Designing a minibinder against a bacterial glutathione peroxidase

The target is a glutathione peroxidase from Alphaproteobacteria, a member of a family known for reducing peroxides. The site is mostly loops, with some helical surface alongside. Nothing here is measured in the lab: structures and binding effects alike are computed predictions.

Target sequence: MMMRRTLLLALAGLAAAPRTLVAQAAPMSHLSAYAFRFGALNGGDIALADFAGKPILVVNTASQCGYTPQYAGLQALWTRYKDRGLVIIGVPSNDFGGQEPGGAPEIARTAQDDYHVTFPLAAKAAVKGGGAHPFYRWAAAERPREAPRWNFHKYLIGRDGRLKAAFASAVDPSDPGLIVAIETELGA

Starting binder, 88 residues: MRPGFREAIRRIVRLYRRLQREFRRDGYSPEEQREVLQHAKYDIAWNSERAYRRYGRLTREEYEFIMRQFKRYGIEEAIRRLARLLRR

Predicted starting complex, target first:
Amino acid sequence: MMMRRTLLLALAGLAAAPRTLVAQAAPMSHLSAYAFRFGALNGGDIALADFAGKPILVVNTASQCGYTPQYAGLQALWTRYKDRGLVIIGVPSNDFGGQEPGGAPEIARTAQDDYHVTFPLAAKAAVKGGGAHPFYRWAAAERPREAPRWNFHKYLIGRDGRLKAAFASAVDPSDPGLIVAIETELGA
Amino acid sequence: MRPGFREAIRRIVRLYRRLQREFRRDGYSPEEQREVLQHAKYDIAWNSERAYRRYGRLTREEYEFIMRQFKRYGIEEAIRRLARLLRR
């Protein structure tokens, strides 16, 4: 049976919804994190559905921030937990203070060359407001008071693709509460 | 004014001006603005310390002067005081 698109307004707005919004077939579907994908920093895609069954820590990042040293702690979490199923995705963004002005080469130099990050990095994206990447719009709707307010905010997605927790920018990757939340999802 | 000190002040002022534009553009409440400005204060302190200790762009006296503005005054007044030095 041919899949029905949710573009009942398609004729008038054919060019208005050119992308991932179609992640939602009929209104009867509920969104989880698996409805979303990021562009990858070096080309290609990071589809969250590819990590089904694994907890996912999604972190908006910047290269010129006082919290940029958290890359090292995030890498330590990745090294510690990747073989137990943790996924970490860094999402570079210029949305807070203009602290990610550069493109992919500059982002890679900071994260990968300077901090030796080996977890996935998305292409630079907007993470707040109406122009935010669909994942961030979804997460903000799920938890309106816990949306990102600065760089290095963290969302924790559970093994079932549901948004389980958010951690403010100042919460270091070594924070016991963050670690307990990760361990809880790993054991779920 | 020494070039390193001037550049450190310019960086602080540019950050603040950008945040003010973001607050207007995105409709930030006063409480949300205060939260963001606390992050900005942390960022300013971190960058000023690196400019002094790691890069040698600031003298100890210049670094301490910047930190005193933020310790003694509210964030906005500290930045206004620093911005006046750029006009010299």
């Amino acid at each position: 049976m041919m899949m029905r698109r949710t573009l009942l307004l398609a004729l008038a707005g054919l060019a208005a919804a050119p992308r991932t919004l179609v992640a939602q077939a009929a209104p009867m579907s509920h969104l989880s994190a698996y409805a979303f994908r990021f562009g990858a920093l070096n080309g290609g895609d990071i589809a969250l559905a590819d990590f089904a069954g694994k907890p996912i820590l999604v972190v908006n990042t910047a290269s010129q921030c006082g919290y940029t040293p958290q890359y090292a702690g995030l890498q330590a979490l990745w090294t510690r937990y990747k073989d137990r199923g943790l996924v970490i995705i860094g999402v570079p963004s210029n949305d807070f203070g203009g602290q990610e002005p550069g493109g992919a080469p500059e982002i890679a130099r900071t994260a990968q060359d300077d901090y030796h990050v080996t977890f996935p990095l998305a292409a630079k994206a907007a993470v707040k407001g109406g122009g935010a990447h669909p994942f961030y719009r979804w997460a903000a709707a799920e938890r309106p008071r816990e949306a990102p307010r600065w760089n290095f905010h963290k969302y924790l997605i559970g093994r079932d693709g549901r948004l389980k927790a958010a951690f403010a920018s100042a919460v270091d990757p070594s924070d016991p509460g963050l670690i307990v939340a990760i361990e809880t999802e790993l054991g779920a | 004014m020494r070039p390193g000190f001037r550049e450190a002040i310019r960086r602080i002022v540019r950050l603040y001006r950008r945040l003010q534009r973001e607050f207007r553009r995105d409709g930030y409440s006063p409480e949300e603005q205060r939260e963001v400005l606390q992050h900005a204060k942390y960022d300013i302190a971190w960058n000023s310390e690196r400019a002094y200790r790691r890069y040698g762009r600031l003298t100890r006296e210049e670094y301490e002067f910047i930190m005193r503005q933020f310790k003694r005054y509210g964030i906005e007044e500290a930045i206004r005081r620093l911005a006046r030095l750029l006009r010299r």

At the start, the binder's first helix lies along the target's Asn94 to Gly98 loop and reaches Lys128 and Trp150. Its second helix runs past the target's Arg149, Trp150, Gln99 and the stretch from Cys65 to Pro69. Each mutant is built from the current lead, initially this design, and compared with it. Replacements are always in the binder.

1. The mutant with tryptophan in place of both Arg25 and Glu32 is predicted to engage the target far less strongly than the current lead. Glu32, on the second helix, forms a salt bridge with target Arg149, while Arg25, on the first, sits near the like charge of target Lys128. Losing the bridge or adding bulk could outweigh any relief from repulsion, but the mutant cannot be placed reliably, so the cause is uncertain.

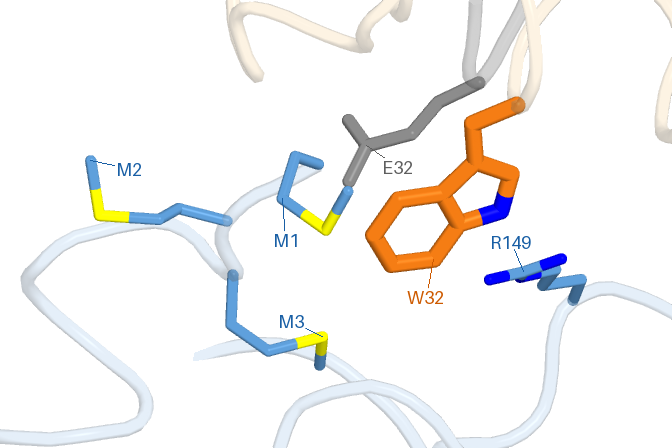
Tryptophan in place of Glu32, with target Arg149 and Met1 to Met3; close-ups show old side chains gray, new ones orange and target residues blue. In every panel, a dashed line is a polar contact in that particular model; the description keeps to bonds found in a majority of the models.

2. Glutamate in place of both Leu15 and Arg18, with leucine in place of Tyr28, makes predicted binding much weaker. Leu15 rests against target Gly97, where glutamate only grazes the surface. Arg18's hydrogen bond to the target's Asn94 backbone goes, as does Tyr28's to target Lys128. Acids probably make poor partners for this exposed backbone, though the replacements are not separated.

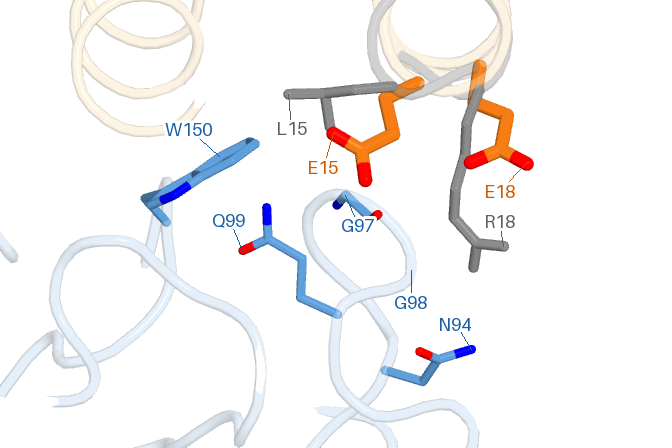
Glutamate in place of Leu15 and Arg18, with target Asn94, Gly97, Gly98, Gln99 and Trp150.

3. With phenylalanine in place of both Leu15 and Trp46, modelled binding improves, and this becomes the current lead. On the first helix, Phe15 keeps the contact with target Gly97 and also reaches Gln99 and Trp150. On the second, Phe46 stays against target Gly66 and Pro69 but leaves Cys65. Glycine leaves its backbone accessible to a flat ring, which may explain the gain, though either replacement could be responsible.

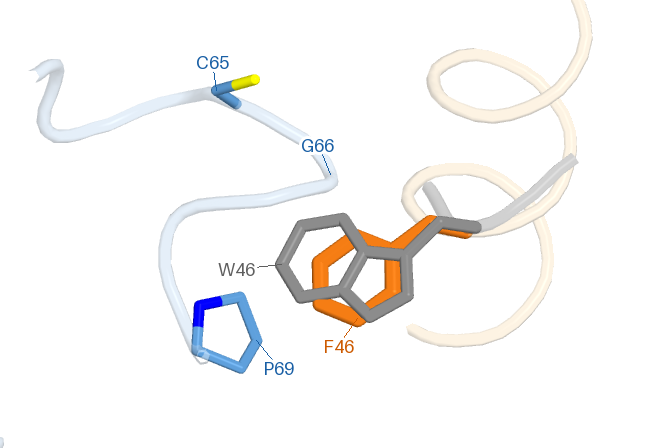
Phenylalanine in place of Trp46, with target Cys65, Gly66 and Pro69.

4. The mutant with alanine in place of Phe15 is expected to hold the target far less tightly. A methyl group cannot span target Gly97, Gln99 and Trp150, and binder Glu22 also loses its salt bridge to target Lys128. New contacts from binder Tyr28 and Phe46 do not compensate. Since this replacement comes alone, it is good evidence that the ring matters.

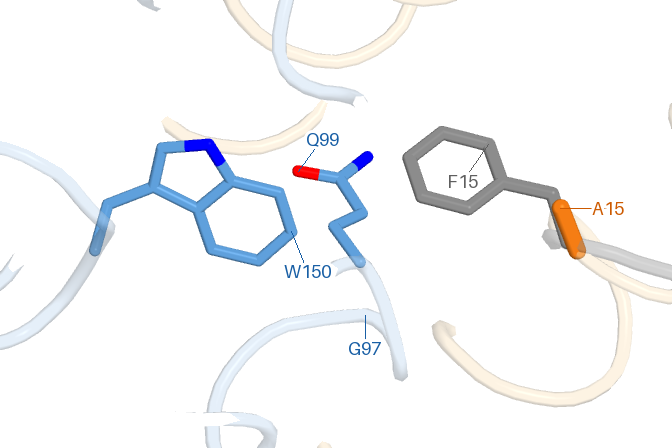
Alanine in place of Phe15, with target Gly97, Gln99 and Trp150.

5. Valine in place of Leu19, leucine in place of Tyr28 and arginine in place of Leu85 together strengthen predicted binding, and all are carried forward. Val19 still meets target Trp150, Leu28 gives up the loop's hydrogen bond to target Lys128 and brushes Arg149, and position 85 stays off the interface. Binder Glu22 and Asp26 lose their salt bridges to Lys128, while Glu22 gains contact with target Phe96 and binder Arg25 bonds to the target's Asp95 backbone. The first helix may simply sit better, but no single replacement can take the credit.

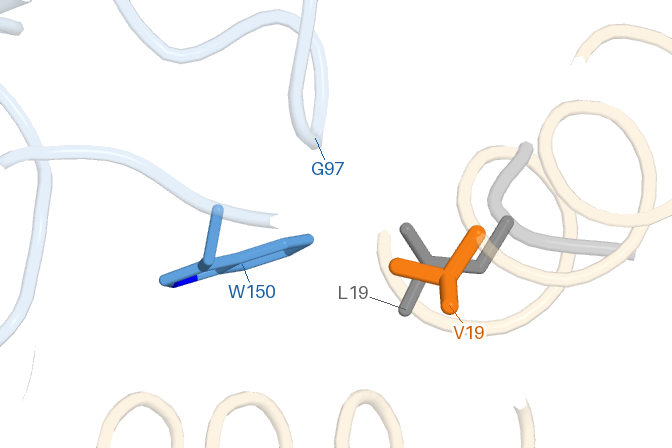
Valine in place of Leu19, with target Gly97 and Trp150.

6. With glutamine in place of Leu28 and methionine in place of Asp43, computed binding deteriorates sharply. Leu28 has little contact to lose, whereas Asp43, on the second helix, hydrogen-bonds to the target's Gly66 backbone and Gln99. Methionine is ill equipped for that, making it the likelier cause, but the model finds no dependable arrangement to inspect.

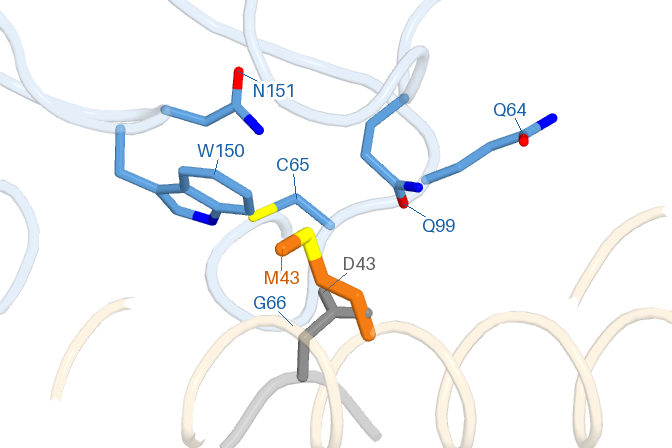
Methionine in place of Asp43, with target Gln64, Cys65, Gly66, Gln99 and Trp150.

7. The mutant with glutamate in place of Arg25 is predicted to engage the target about as strongly as the current lead, which stays. The hydrogen bond to the target's Asp95 backbone goes, and binder Asp26 regains its salt bridge with target Lys128. These effects may roughly cancel.

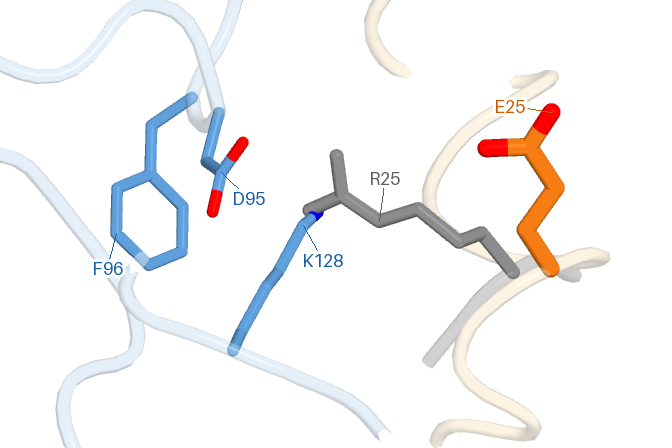
Glutamate in place of Arg25, with target Asp95, Phe96 and Lys128.

8. Methionine in place of Asp43, this time alone, makes predicted binding much weaker. It lies against target Cys65 and Gln99, but the hydrogen bonds to Gly66 and Gln99 are gone. A long, greasy side chain probably covers polar groups here without satisfying them. This replacement could by itself account for the result of mutant 6.

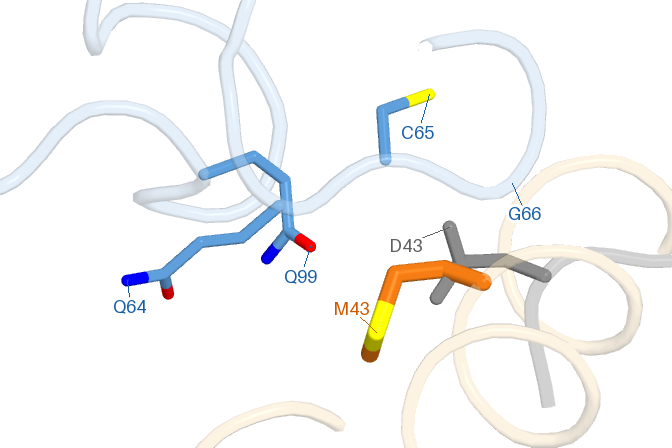
Methionine in place of Asp43, with target Gln64, Cys65, Gly66 and Gln99.

9. With glutamine in place of Phe15 and arginine in place of Glu22, modelled binding falls steeply. Neither new residue keeps a steady contact, so the ring's packing is lost along with Glu22's hold on target Phe96 and the Gly97 backbone. The binder shifts, its Arg18 and Val19 lose contacts, and its Arg54 ends up near the like charge of target Arg109. This fits the alanine result at position 15, though Arg22 may contribute.

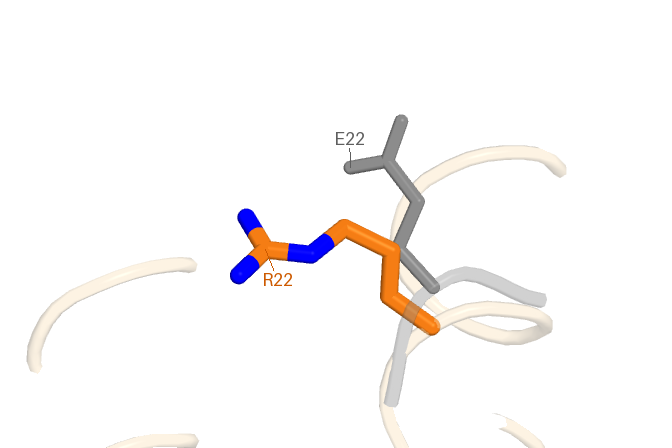
Arginine in place of Glu22, with the old binder laid onto the new pose and no target residue near enough to draw.

10. The mutant with methionine in place of Arg25 and asparagine in place of Asp26 is expected to bind far less strongly. Met25 drops the bond to the target's Asp95 backbone. Asn26 still touches target Lys128, which now pairs with binder Glu22. The contacts do not explain so large a loss. Mutant 7 tolerates losing Arg25, so the missing negative charge at 26 is a suspect, but an unproven one.

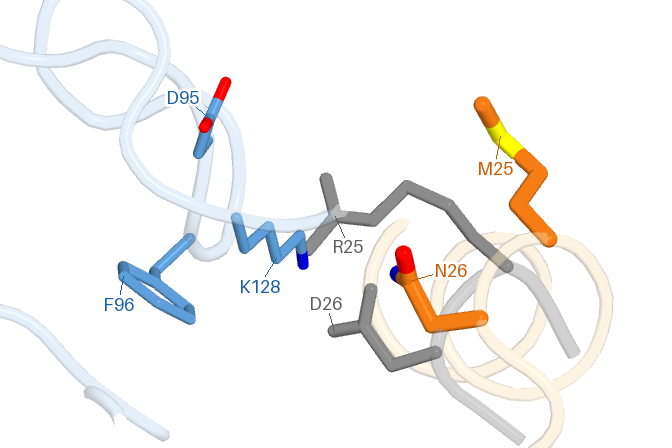
Methionine in place of Arg25 and asparagine in place of Asp26, with target Asp95, Phe96 and Lys128.

11. Serine in place of Asp43 makes predicted binding stronger and gives a new current lead. The hydroxyl keeps the hydrogen bonds to the target's Gly66 backbone and Gln99, and the contact with Cys65 remains. Binder Phe46 now also reaches target Gln64 and Thr68, and binder Arg18 regains target Gly98. A smaller, neutral side chain plausibly lets the binder settle closer while still supplying the polar partner that methionine cannot.

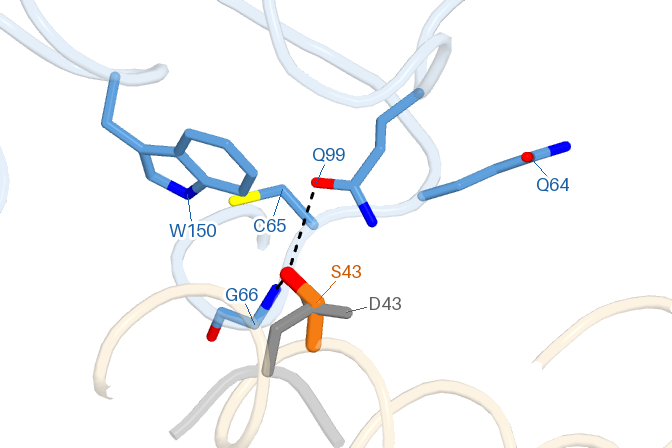
Serine in place of Asp43, with target Gln64, Cys65, Gly66, Gln99 and Trp150.

12. With lysine in place of Arg18 and asparagine in place of Ser43, computed binding deteriorates badly. Lys18 still lies along target Gly97 and Gly98 but misses the Asn94 backbone. Asn43 keeps serine's hydrogen bonds and adds contact with target Trp150, yet binder Phe46 loses target Gln64 and Cys65. The shorter reach at 18, the extra bulk at 43, or both may be responsible.

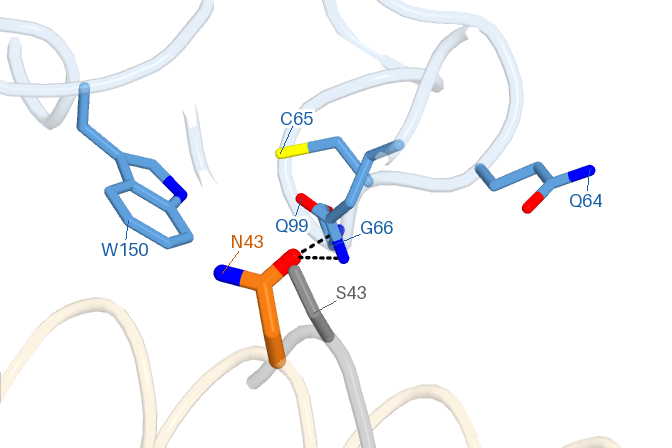
Asparagine in place of Ser43, with target Gln64, Cys65, Gly66, Gln99 and Trp150.

13. The mutant with isoleucine in place of Glu22 and valine in place of both Ala40 and Phe46 is predicted to engage the target far less strongly. Phe46 covers much of the target's Gln64 to Pro69 stretch, whereas valine reaches only Gly66. Ile22 loses target Phe96 and Gly97, and position 40 still just skims target Trp150. The binder shifts, probably because both helices lose support at once.

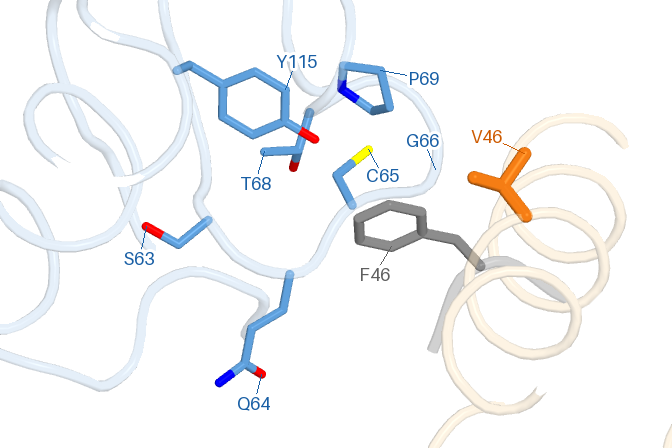
Valine in place of Phe46, with target Ser63 to Gly66, Thr68, Pro69 and Tyr115.

14. Histidine in place of Arg54 makes little difference to predicted binding, so the current lead stays. The second helix loses its salt bridge with target Asp114. Charge pairs at an interface's edge compete with water, which may be why this one is dispensable.

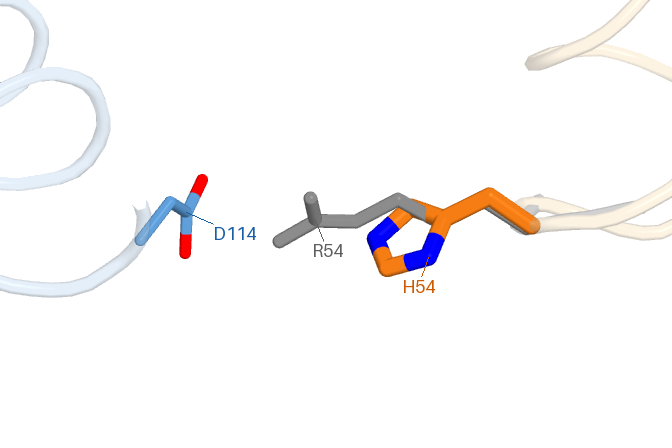
Histidine in place of Arg54, with target Asp114.

15. With alanine in place of His39, modelled binding persists essentially unchanged, and the replacement is not adopted. Alanine loses the hydrogen bond to target Tyr67 but still touches Tyr67 and Trp150. Binder Arg25 and Arg50 lose bonds to the target backbone, while Asp26 regains its bridge to target Lys128. Packing seems sufficient at this spot on the second helix.

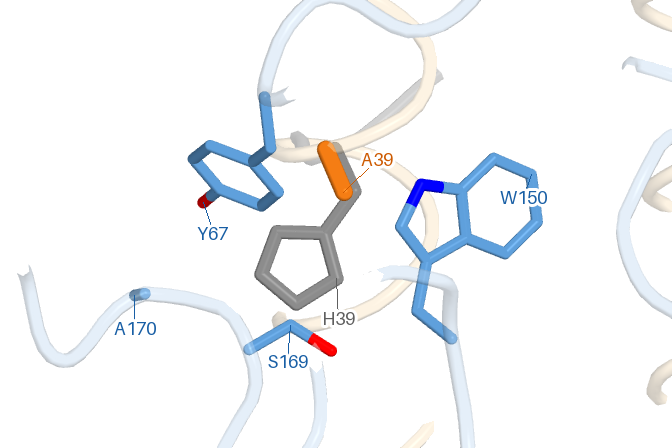
Alanine in place of His39, with target Tyr67, Trp150, Ser169 and Ala170.

The best design is mutant 11, carrying Phe15, Val19, Leu28, Ser43, Phe46 and Arg85. Its interface is confidently modelled, and it is predicted to bind far better than the start.

Final sequence: MRPGFREAIRRIVRFYRRVQREFRRDGLSPEEQREVLQHAKYSIAFNSERAYRRYGRLTREEYEFIMRQFKRYGIEEAIRRLARRLRR

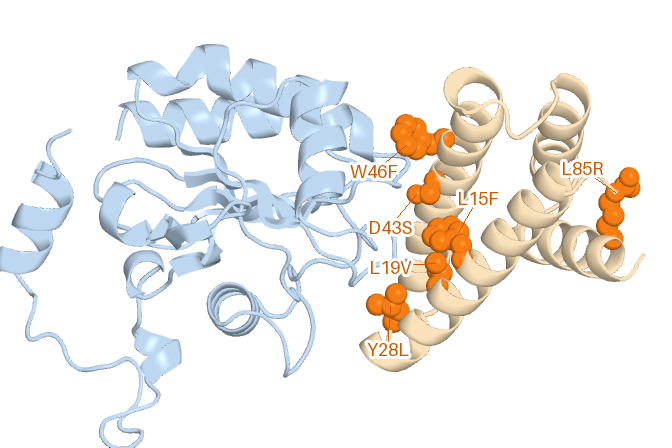
The final complex, target pale blue and binder pale orange, with side chains that differ from the start as orange spheres.

So what does this target want? The predictions most clearly favor an aromatic ring at binder position 15, spanning target Gly97, Gln99 and Trp150, and a small hydrogen-bonding residue at 43, facing target Gly66 and Gln99. Serine does best there. On evidence from combined replacements only, they also favor phenylalanine at 46 over the target's Gln64 to Pro69 stretch, arginine at 18 reaching its Asn94 backbone, and a modest hydrophobic residue at 19 against its Trp150. The same caution applies to keeping the binder's acids at 22, 26 and 32, beside target Phe96, Lys128 and Arg149 respectively.

The predictions argue against a tiny or polar side chain at 15, methionine at 43 and, less certainly, a small residue at 46. Binder positions 25, 39 and 54 each tolerate a replacement that removes a polar contact, so the models put fit against the target's glycine-containing loops ahead of collecting every possible hydrogen bond or salt bridge.